# Side-chain edits in a minibinder against GTP cyclohydrolase I

The target is bacterial GTP cyclohydrolase I, the enzyme that begins folate biosynthesis. The site comprises exposed strand residues and the helices and loops around them.

Target sequence: MVPFFSLCEHHLLPFFGTATIGYVPAGRIVGLSKIPRLVHHFVRGLQNQERLAQQVAKCLSELLKPKGVGVILHARHLCMEMRGVQIAGTVTTTSALRGVFLEDPRCRREFLDFDAKNGA

Starting design (75 residues): QDDNGKDRFLFSLDEDGWLYVRFRKNKEEIDEDEFLKLLADDDPEFYEYLKNNEDKEIKAYKEGDAYYMDLKFKQ

In silico complex, binder last:
């Protein structure tokens, strides 16, 4: 099983890390296995970490029609470690927050706290 | 009434293959069996797998008016 792993479109080198995803249902809830499969669908092929976060958030929004979606990705990029000798261990974070995850401080704080505990 | 704040489904997949799930309900307890069925909604075989998985960690708790069910397991 490959957790969060993709190839950087600029240097064709891997980036990998954690993906934290949240949504507030408006009637539809998907099963546990479908969330990792969704992420793995978009990490295939060449990617940009910012675009990846937006694609996952858009797909969840369209699929579930939720009241809110949050996506946070934390990843190391081997091109930064192997080609730029000054930056070792740097984690790049990108996010896409929609609906109540952007607008409701309770939802947003809970999501960010969950990410800090398990994602970062 | 703010329907937007009632339920939340949070999921994290880490580098080591661990899955972390949190389900939150406002002012309503979460039944563990119903939670597992919800997570496996379209796959009764996966429900039995989740139910019998020896490596899973599942925890129910309350904070303020919110009830939580956390699940951790490795695929």
């Amino acid at each position: 099983m490959v957790p969060f792993f993709s190839l950087c479109e600029h240097h064709l080198l891997p980036f990998f890390g954690t993906a934290t995803i949240g949504y507030v249902p408006a009637g539809r809830i998907v099963g546990l296995s479908k969330i990792p499969r969704l992420v793995h669908h978009f990490v295939r092929g060449l990617q940009n970490q910012e675009r990846l976060a937006q694609q996952v958030a858009k797909c969840l929004s369209e699929l579930l029609k939720p009241k809110g979606v949050g996506v946070i990705l934390h990843a190391r990029h081997l091109c930064m470690e192997m080609r730029g000798v000054q930056i070792a261990g740097t984690v790049t974070t990108t996010s896409a927050l929609r609906g109540v995850f952007l607008e409701d401080p309770r939802c947003r704080r809970e999501f960010l706290d969950f990410d800090a505990k398990n994602g970062a | 009434q703010d329907d937007n704040g009632k339920d939340r489904f949070l999921f994290s997949l880490d580098e080591d293959g661990w899955l972390y799930v949190r389900f939150r309900k406002n002012k309503e307890e979460i039944d563990e069996d119903e939670f597992l069925k919800l997570l496996a909604d379209d796959d009764p075989e996966f429900y039995e797998y989740l139910k019998n998985n020896e490596d899973k960690e599942i925890k129910a708790y309350k904070e303020g008016d919110a009830y939580y069910m956390d699940l951790k397991f490795k695929q």

All structures and binding effects described here are computed, not measured. Each step edits the best design so far and is compared with it; edited positions always belong to the binder.

## Step 1: D14->Y

D14, in the first strand, grazes target P3, T18 and N118. The variant is expected to be a weaker binder. Tyrosine packs against target T18, N118 and G119, hydrogen-bonding to the last two backbones. However, the pose shifts and binder L39 loses its backbone hydrogen bond to target L32, which may outweigh those gains.

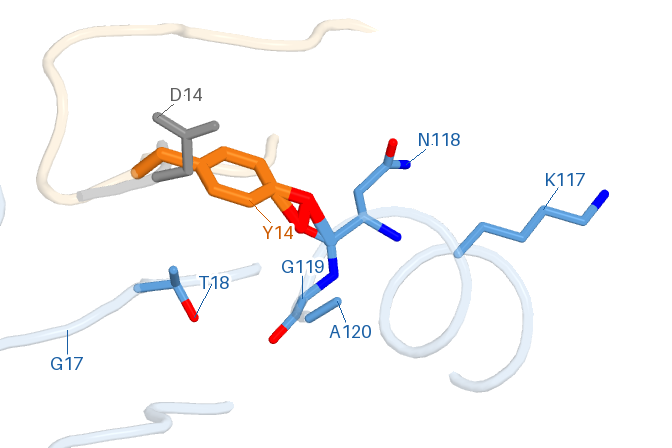
D14->Y near target T18, N118 and G119, with the old side chain gray, the new one orange and target residues blue. Here and below, any dashes link polar atoms that lie close in one sampled model; the text goes by what most predictions agree on, which may be fewer bonds.

## Step 2: F11->E/D16->W/Q75->D

F11 pairs with the backbone of target I21 and rests against target L32, I35 and P36; D16 and Q75 make only marginal contact. A much weaker binder is expected, and no reliable pose emerges. Placing a charge among hydrophobic residues is a plausible cause, though the edits cannot be separated.

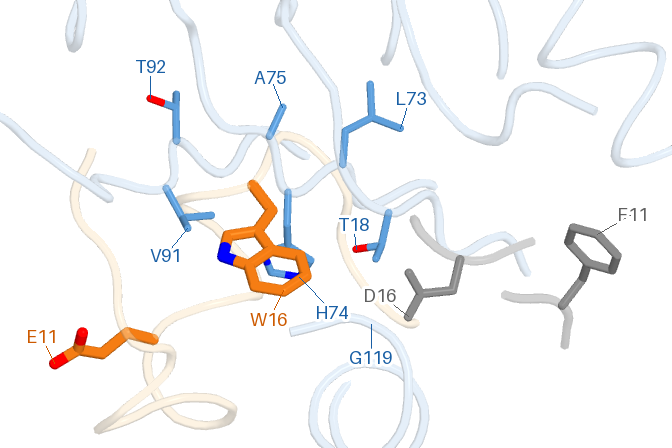
F11->E/D16->W laid onto the earlier pose, with target T18, H74 and V91.

## Step 3: G17->A

Binder G17, in the second strand, skims target M1 and P3. With alanine, the design is expected to bind much more weakly and cannot be placed confidently. The strand may need a backbone geometry that favors glycine.

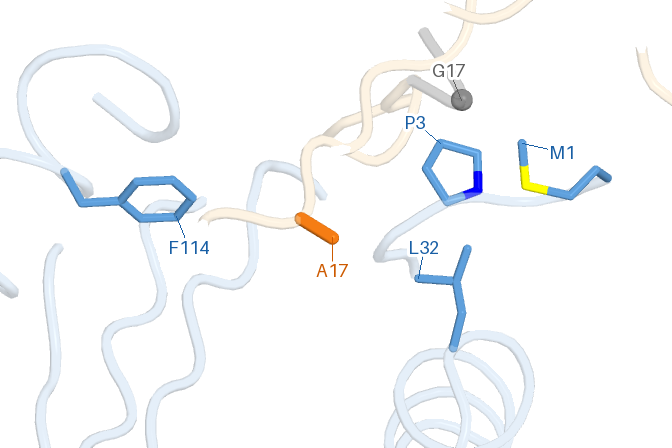
G17->A laid onto the earlier pose, with target M1 and P3.

## Step 4: D7->L

D7, in the first strand, lies against target P25. Leucine is expected to make a much weaker binder, with no dependable pose. Aspartate may help shape the start of the strand.

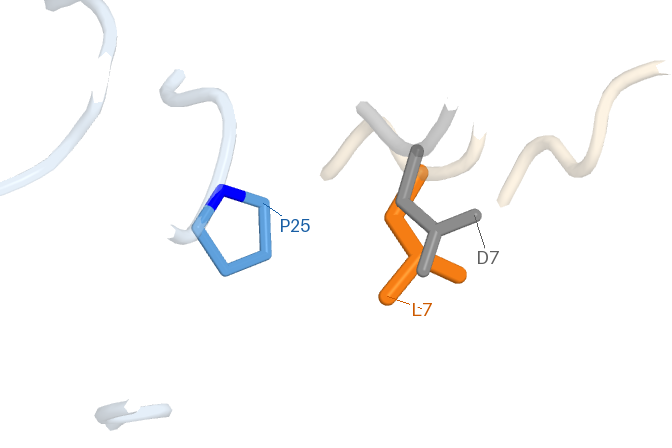
D7->L beside target P25.

## Step 5: D14->Y/G17->W/R22->I

Binder D14 and G17 hardly reach the target, while R22 leans on target F114, near the like charge of target K117. The expectation is a much weaker binder, and the pose is uncertain. Edits at 14 and 17 were already unfavorable alone, so the effect of R22->I is unknown.

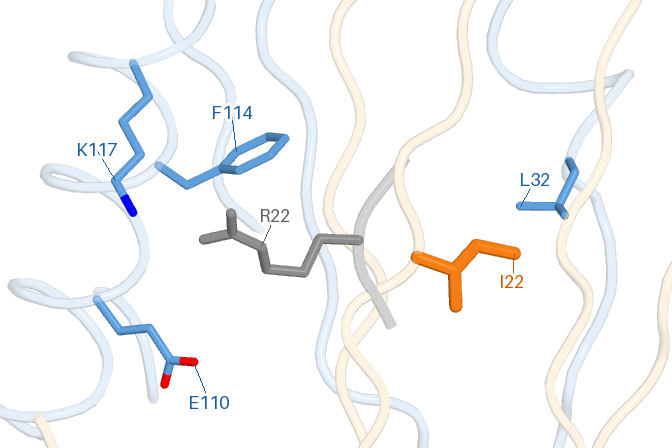
R22->I near target F114 and K117.

## Step 6: D14->E/L39->T/F73->L

D14 is peripheral, whereas L39 in the first helix and F73 in the fourth strand both pack against target L32. This combination is expected to be a weaker binder. E14 remains marginal, T39 keeps only the backbone hydrogen bond, and L73 has no stable contact. Reduced cover of target L32 probably contributes.

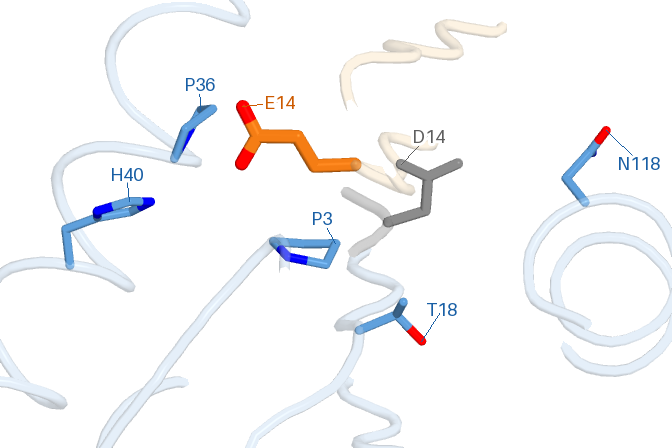
D14->E near target P3, T18 and N118.

## Step 7: S12->K

S12, in the first strand, hydrogen-bonds to target T20 and touches target F114 and N118. The variant is expected to be a stronger binder and is carried forward. Lysine lies along target T18 and F114 and hydrogen-bonds to the backbone of target D115. Its length probably lets it combine nonpolar packing with a polar contact beyond serine's reach.

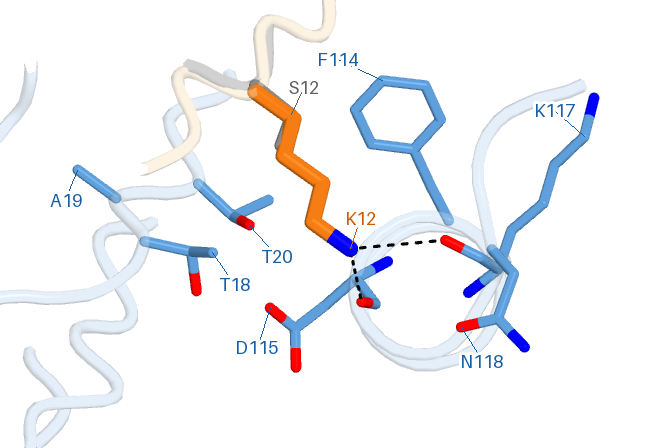
S12->K among target T18, T20, F114 and D115.

## Step 8: Y68->T

Y68, in the fourth strand, now only brushes target E110. Threonine is expected to give a much weaker binder. It makes no lasting contact, and binder L38 leaves target I29. Such modest changes hardly explain the drop; the ring may support the binder's fold.

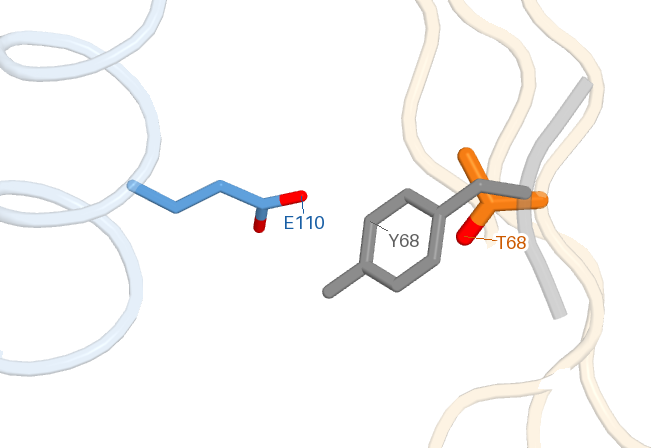
Y68->T near target E110.

## Step 9: D7->F

D7 now lightly touches target V24 and P25. Much weaker binding is expected, without a trustworthy pose. As with leucine, a hydrophobic replacement seems unable to fill aspartate's role.

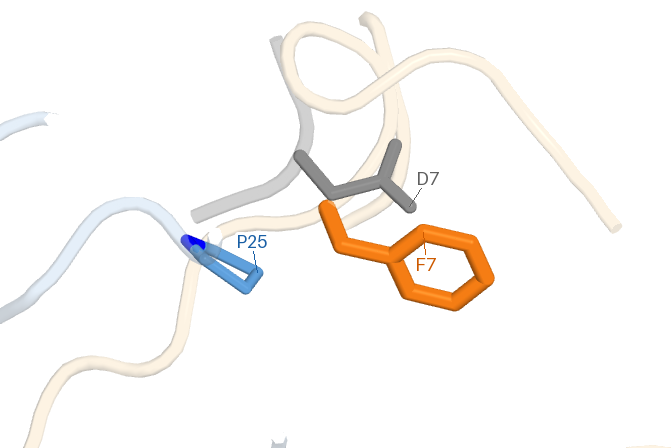
D7->F beside target P25.

## Step 10: K6->I/F46->L/Y68->T

Loop residue K6 contacts target V24 and V100, helical F46 contacts target L32 and S33, and Y68 grazes target E110. The result is expected to be a much weaker binder. I6 and T68 lack stable contacts, and L46 retains only target L32. Y68->T, damaging alone, could account for the loss.

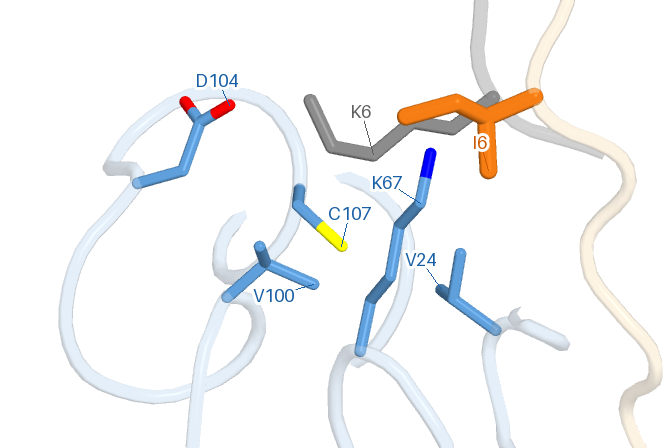
K6->I near target V24 and V100.

## Step 11: F11->Q

F11 sits against target Y23, L32 and I35. Glutamine is expected to yield a much weaker binder. It keeps the pairing with target I21 and adds a hydrogen bond to the backbone of target L32, but packs only against I35. A polar amide apparently cannot replace a ring on this hydrophobic patch.

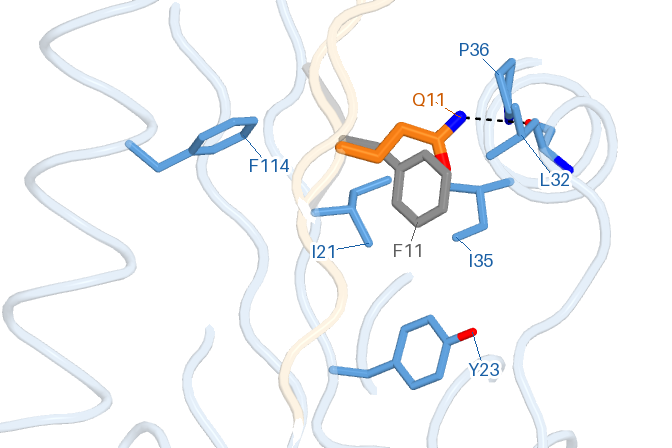
F11->Q among target I21, Y23, L32 and I35.

## Step 12: K72->R

K72, in the fourth strand, has no persistent target contact. Despite the conserved charge, a much weaker binder is expected. Arginine also makes no stable contact, leaving the result unexplained.

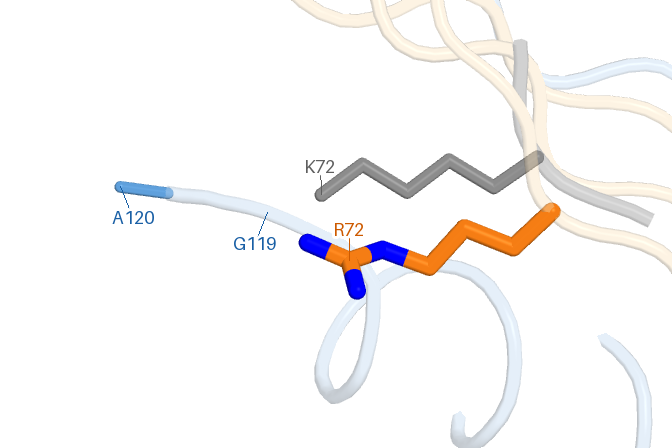
K72->R with target G119 and A120.

## Step 13: D3->Y/K6->I/E15->Y

Loop residue D3 grazes target R106, and K6 contacts target V24 and V100. E15, in the first strand, pairs with target G17 and forms a salt bridge with target R76. This variant is expected to be a stronger binder, and all three edits are kept.

Y3 covers target P25, A26, G27 and I29, hydrogen-bonding to the A26 and G27 backbones. Y15 spreads across target V2, P3, F16, G17 and T18, while I6 merely brushes target P25. The rings plausibly bury surface at both ends of the strand, but no edit's share is isolated.

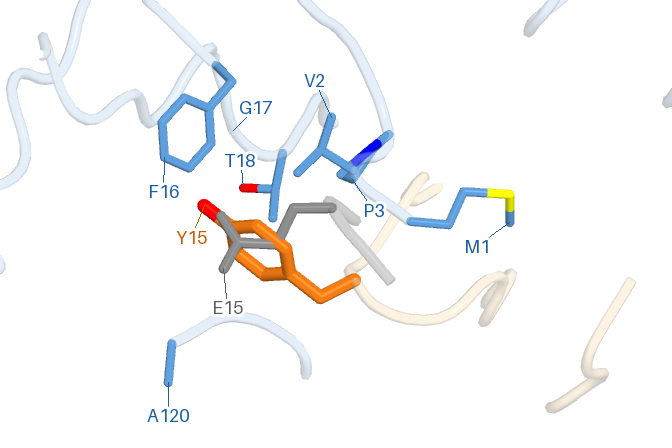
E15->Y beside target V2, P3, F16, G17 and T18.

## Step 14: F11->Y

F11 pairs with target I21 and packs against target L32 and I35. Expected binding is essentially unchanged, and phenylalanine stays. Tyrosine reproduces these contacts, suggesting that the ring matters and the hydroxyl adds little.

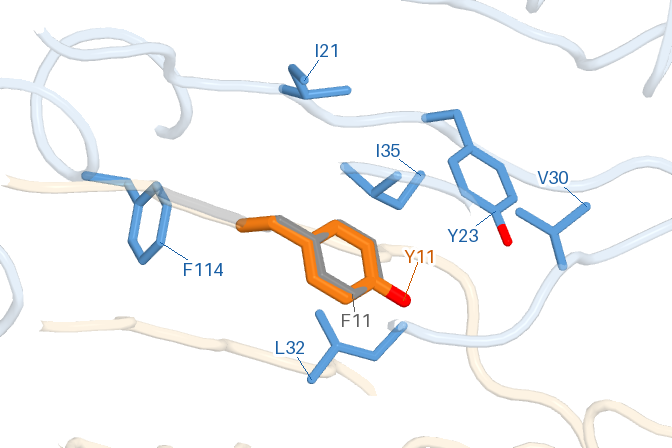
F11->Y among target I21, L32 and I35.

## Step 15: D41->N

Loop residue D41 touches target G31 and forms a salt bridge with target K34. A stronger binder is expected, so the edit is retained. Asparagine gives up the salt bridge but packs along target I29, V30 and G31 and hydrogen-bonds to the I29 backbone. Its amide can donate to a carbonyl, which aspartate cannot, and probably suits this loop better.

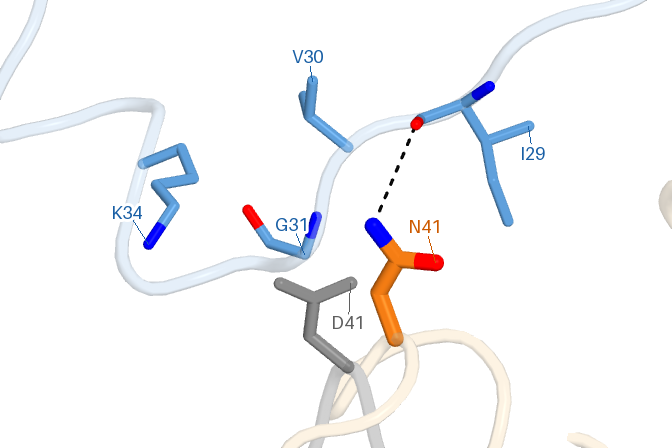
D41->N beside target I29, V30, G31 and K34.

## Step 16: Y20->L

Y20, in the second strand, rests on target N118. The variant is expected to be a much weaker binder. Leucine loses that contact, the pose shifts, and binder K12 loses a salt bridge with target D115. The tyrosine may steady the binder against this target helix.

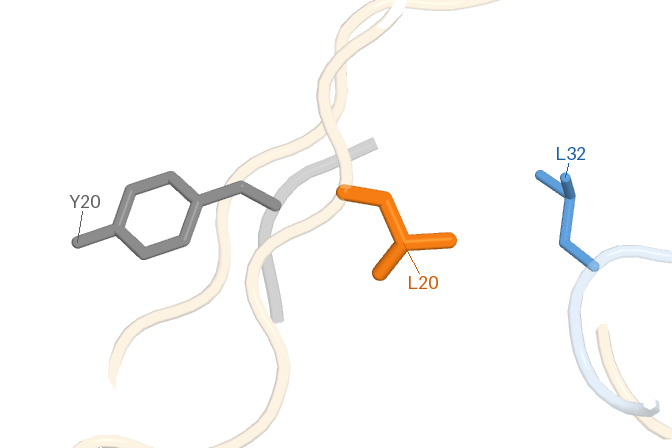
Y20->L with target L32, the old binder laid onto the new pose.

## Step 17: V21->M

V21, also in the second strand, contacts target L32. Methionine is expected to make a weaker binder. It still touches target L32, but binder L39 loses its hydrogen bond there and binder F11 leaves target Y23. The longer side chain may crowd its neighbors.

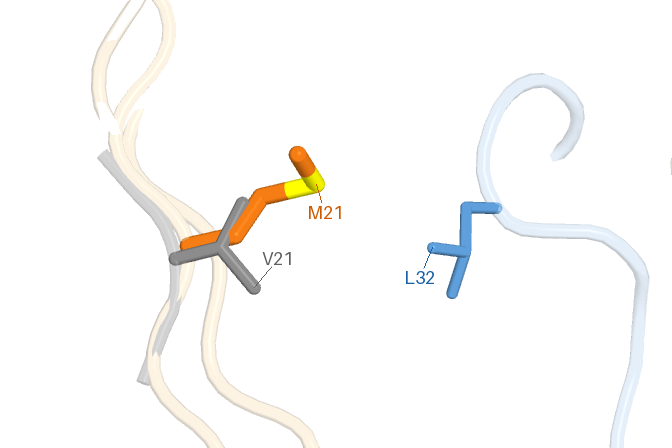
V21->M beside target L32.

## Step 18: F9->L

F9, in the first strand, pairs with target Y23 and packs against it and target P25 and I29. Weaker binding is expected. Leucine keeps these partners, yet binder Y3 slips off target P25 and G27. The ring may help seat that tyrosine.

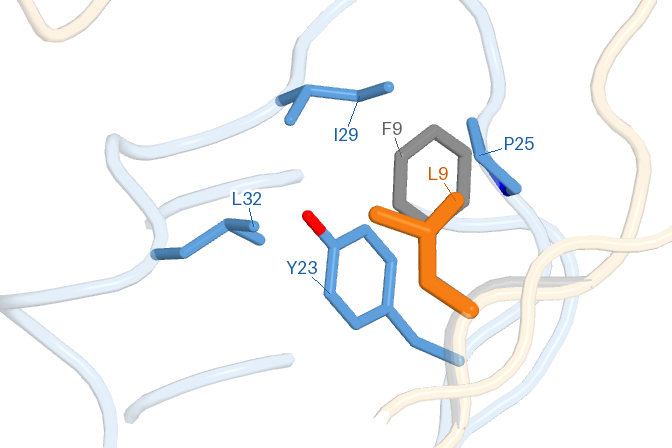
F9->L among target Y23, P25 and I29.

## Step 19: D2->A/F9->L/F11->L

Loop residue D2 skims target I29, while F9 and F11 together cover target Y23, P25, I29, L32 and I35. The variant is expected to be a weaker binder. A2 has no stable contact, L9 packs against target Y23 and L32, and L11 keeps only its backbone pairing. Thinner hydrophobic packing is a likely cause, although F9->L alone was already unfavorable.

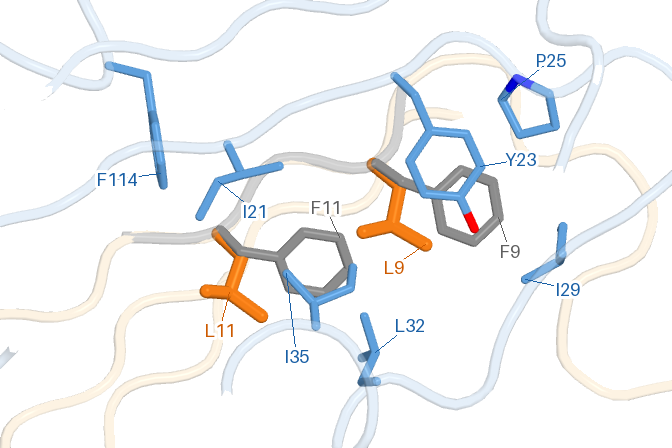
F9->L/F11->L among target Y23, I29, L32 and I35.

## Final design and what the target favors

The best design is that of step 15, carrying D3->Y/K6->I/S12->K/E15->Y/D41->N. It is expected to be a much stronger binder than the starting design, and its interface is predicted with confidence.

Final sequence: QDYNGIDRFLFKLDYDGWLYVRFRKNKEEIDEDEFLKLLANDDPEFYEYLKNNEDKEIKAYKEGDAYYMDLKFKQ

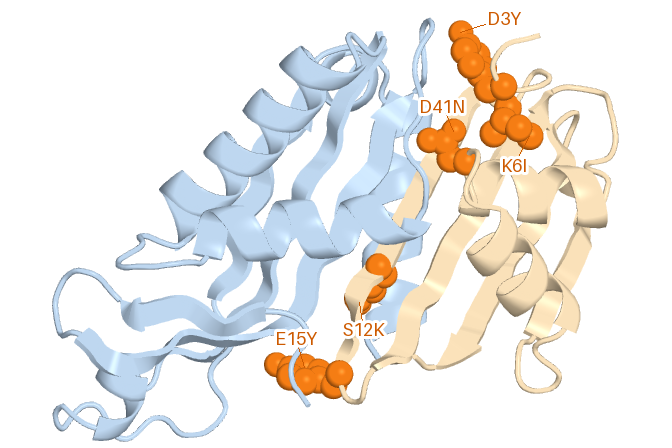
The final complex, with the target pale blue, the binder pale orange and side chains that differ from the start as orange spheres.

The predictions favor a binder strand whose positions 9, 11 and 13 pair with the backbones of target Y23, I21 and A19. Aromatic rings suit 9 and 11, while binder V21, L39, F46 and F73 surround target L32. On the strand's other face, L10 meets target F101, F111 and F114, R8 forms a salt bridge with target E110, and a long lysine at 12 reaches target D115. Tyrosines at 3 and 15, introduced together, cover the flanks, and a neutral amide at 41 suits the target loop around I29.

The predictions disfavor glutamine at binder position 11, hydrophobic replacements for D7, methionine at 21, tyrosine at 14, and shrinking Y20 or Y68. Binder G17 and K72 are also best left alone, although they make little or no contact with the target.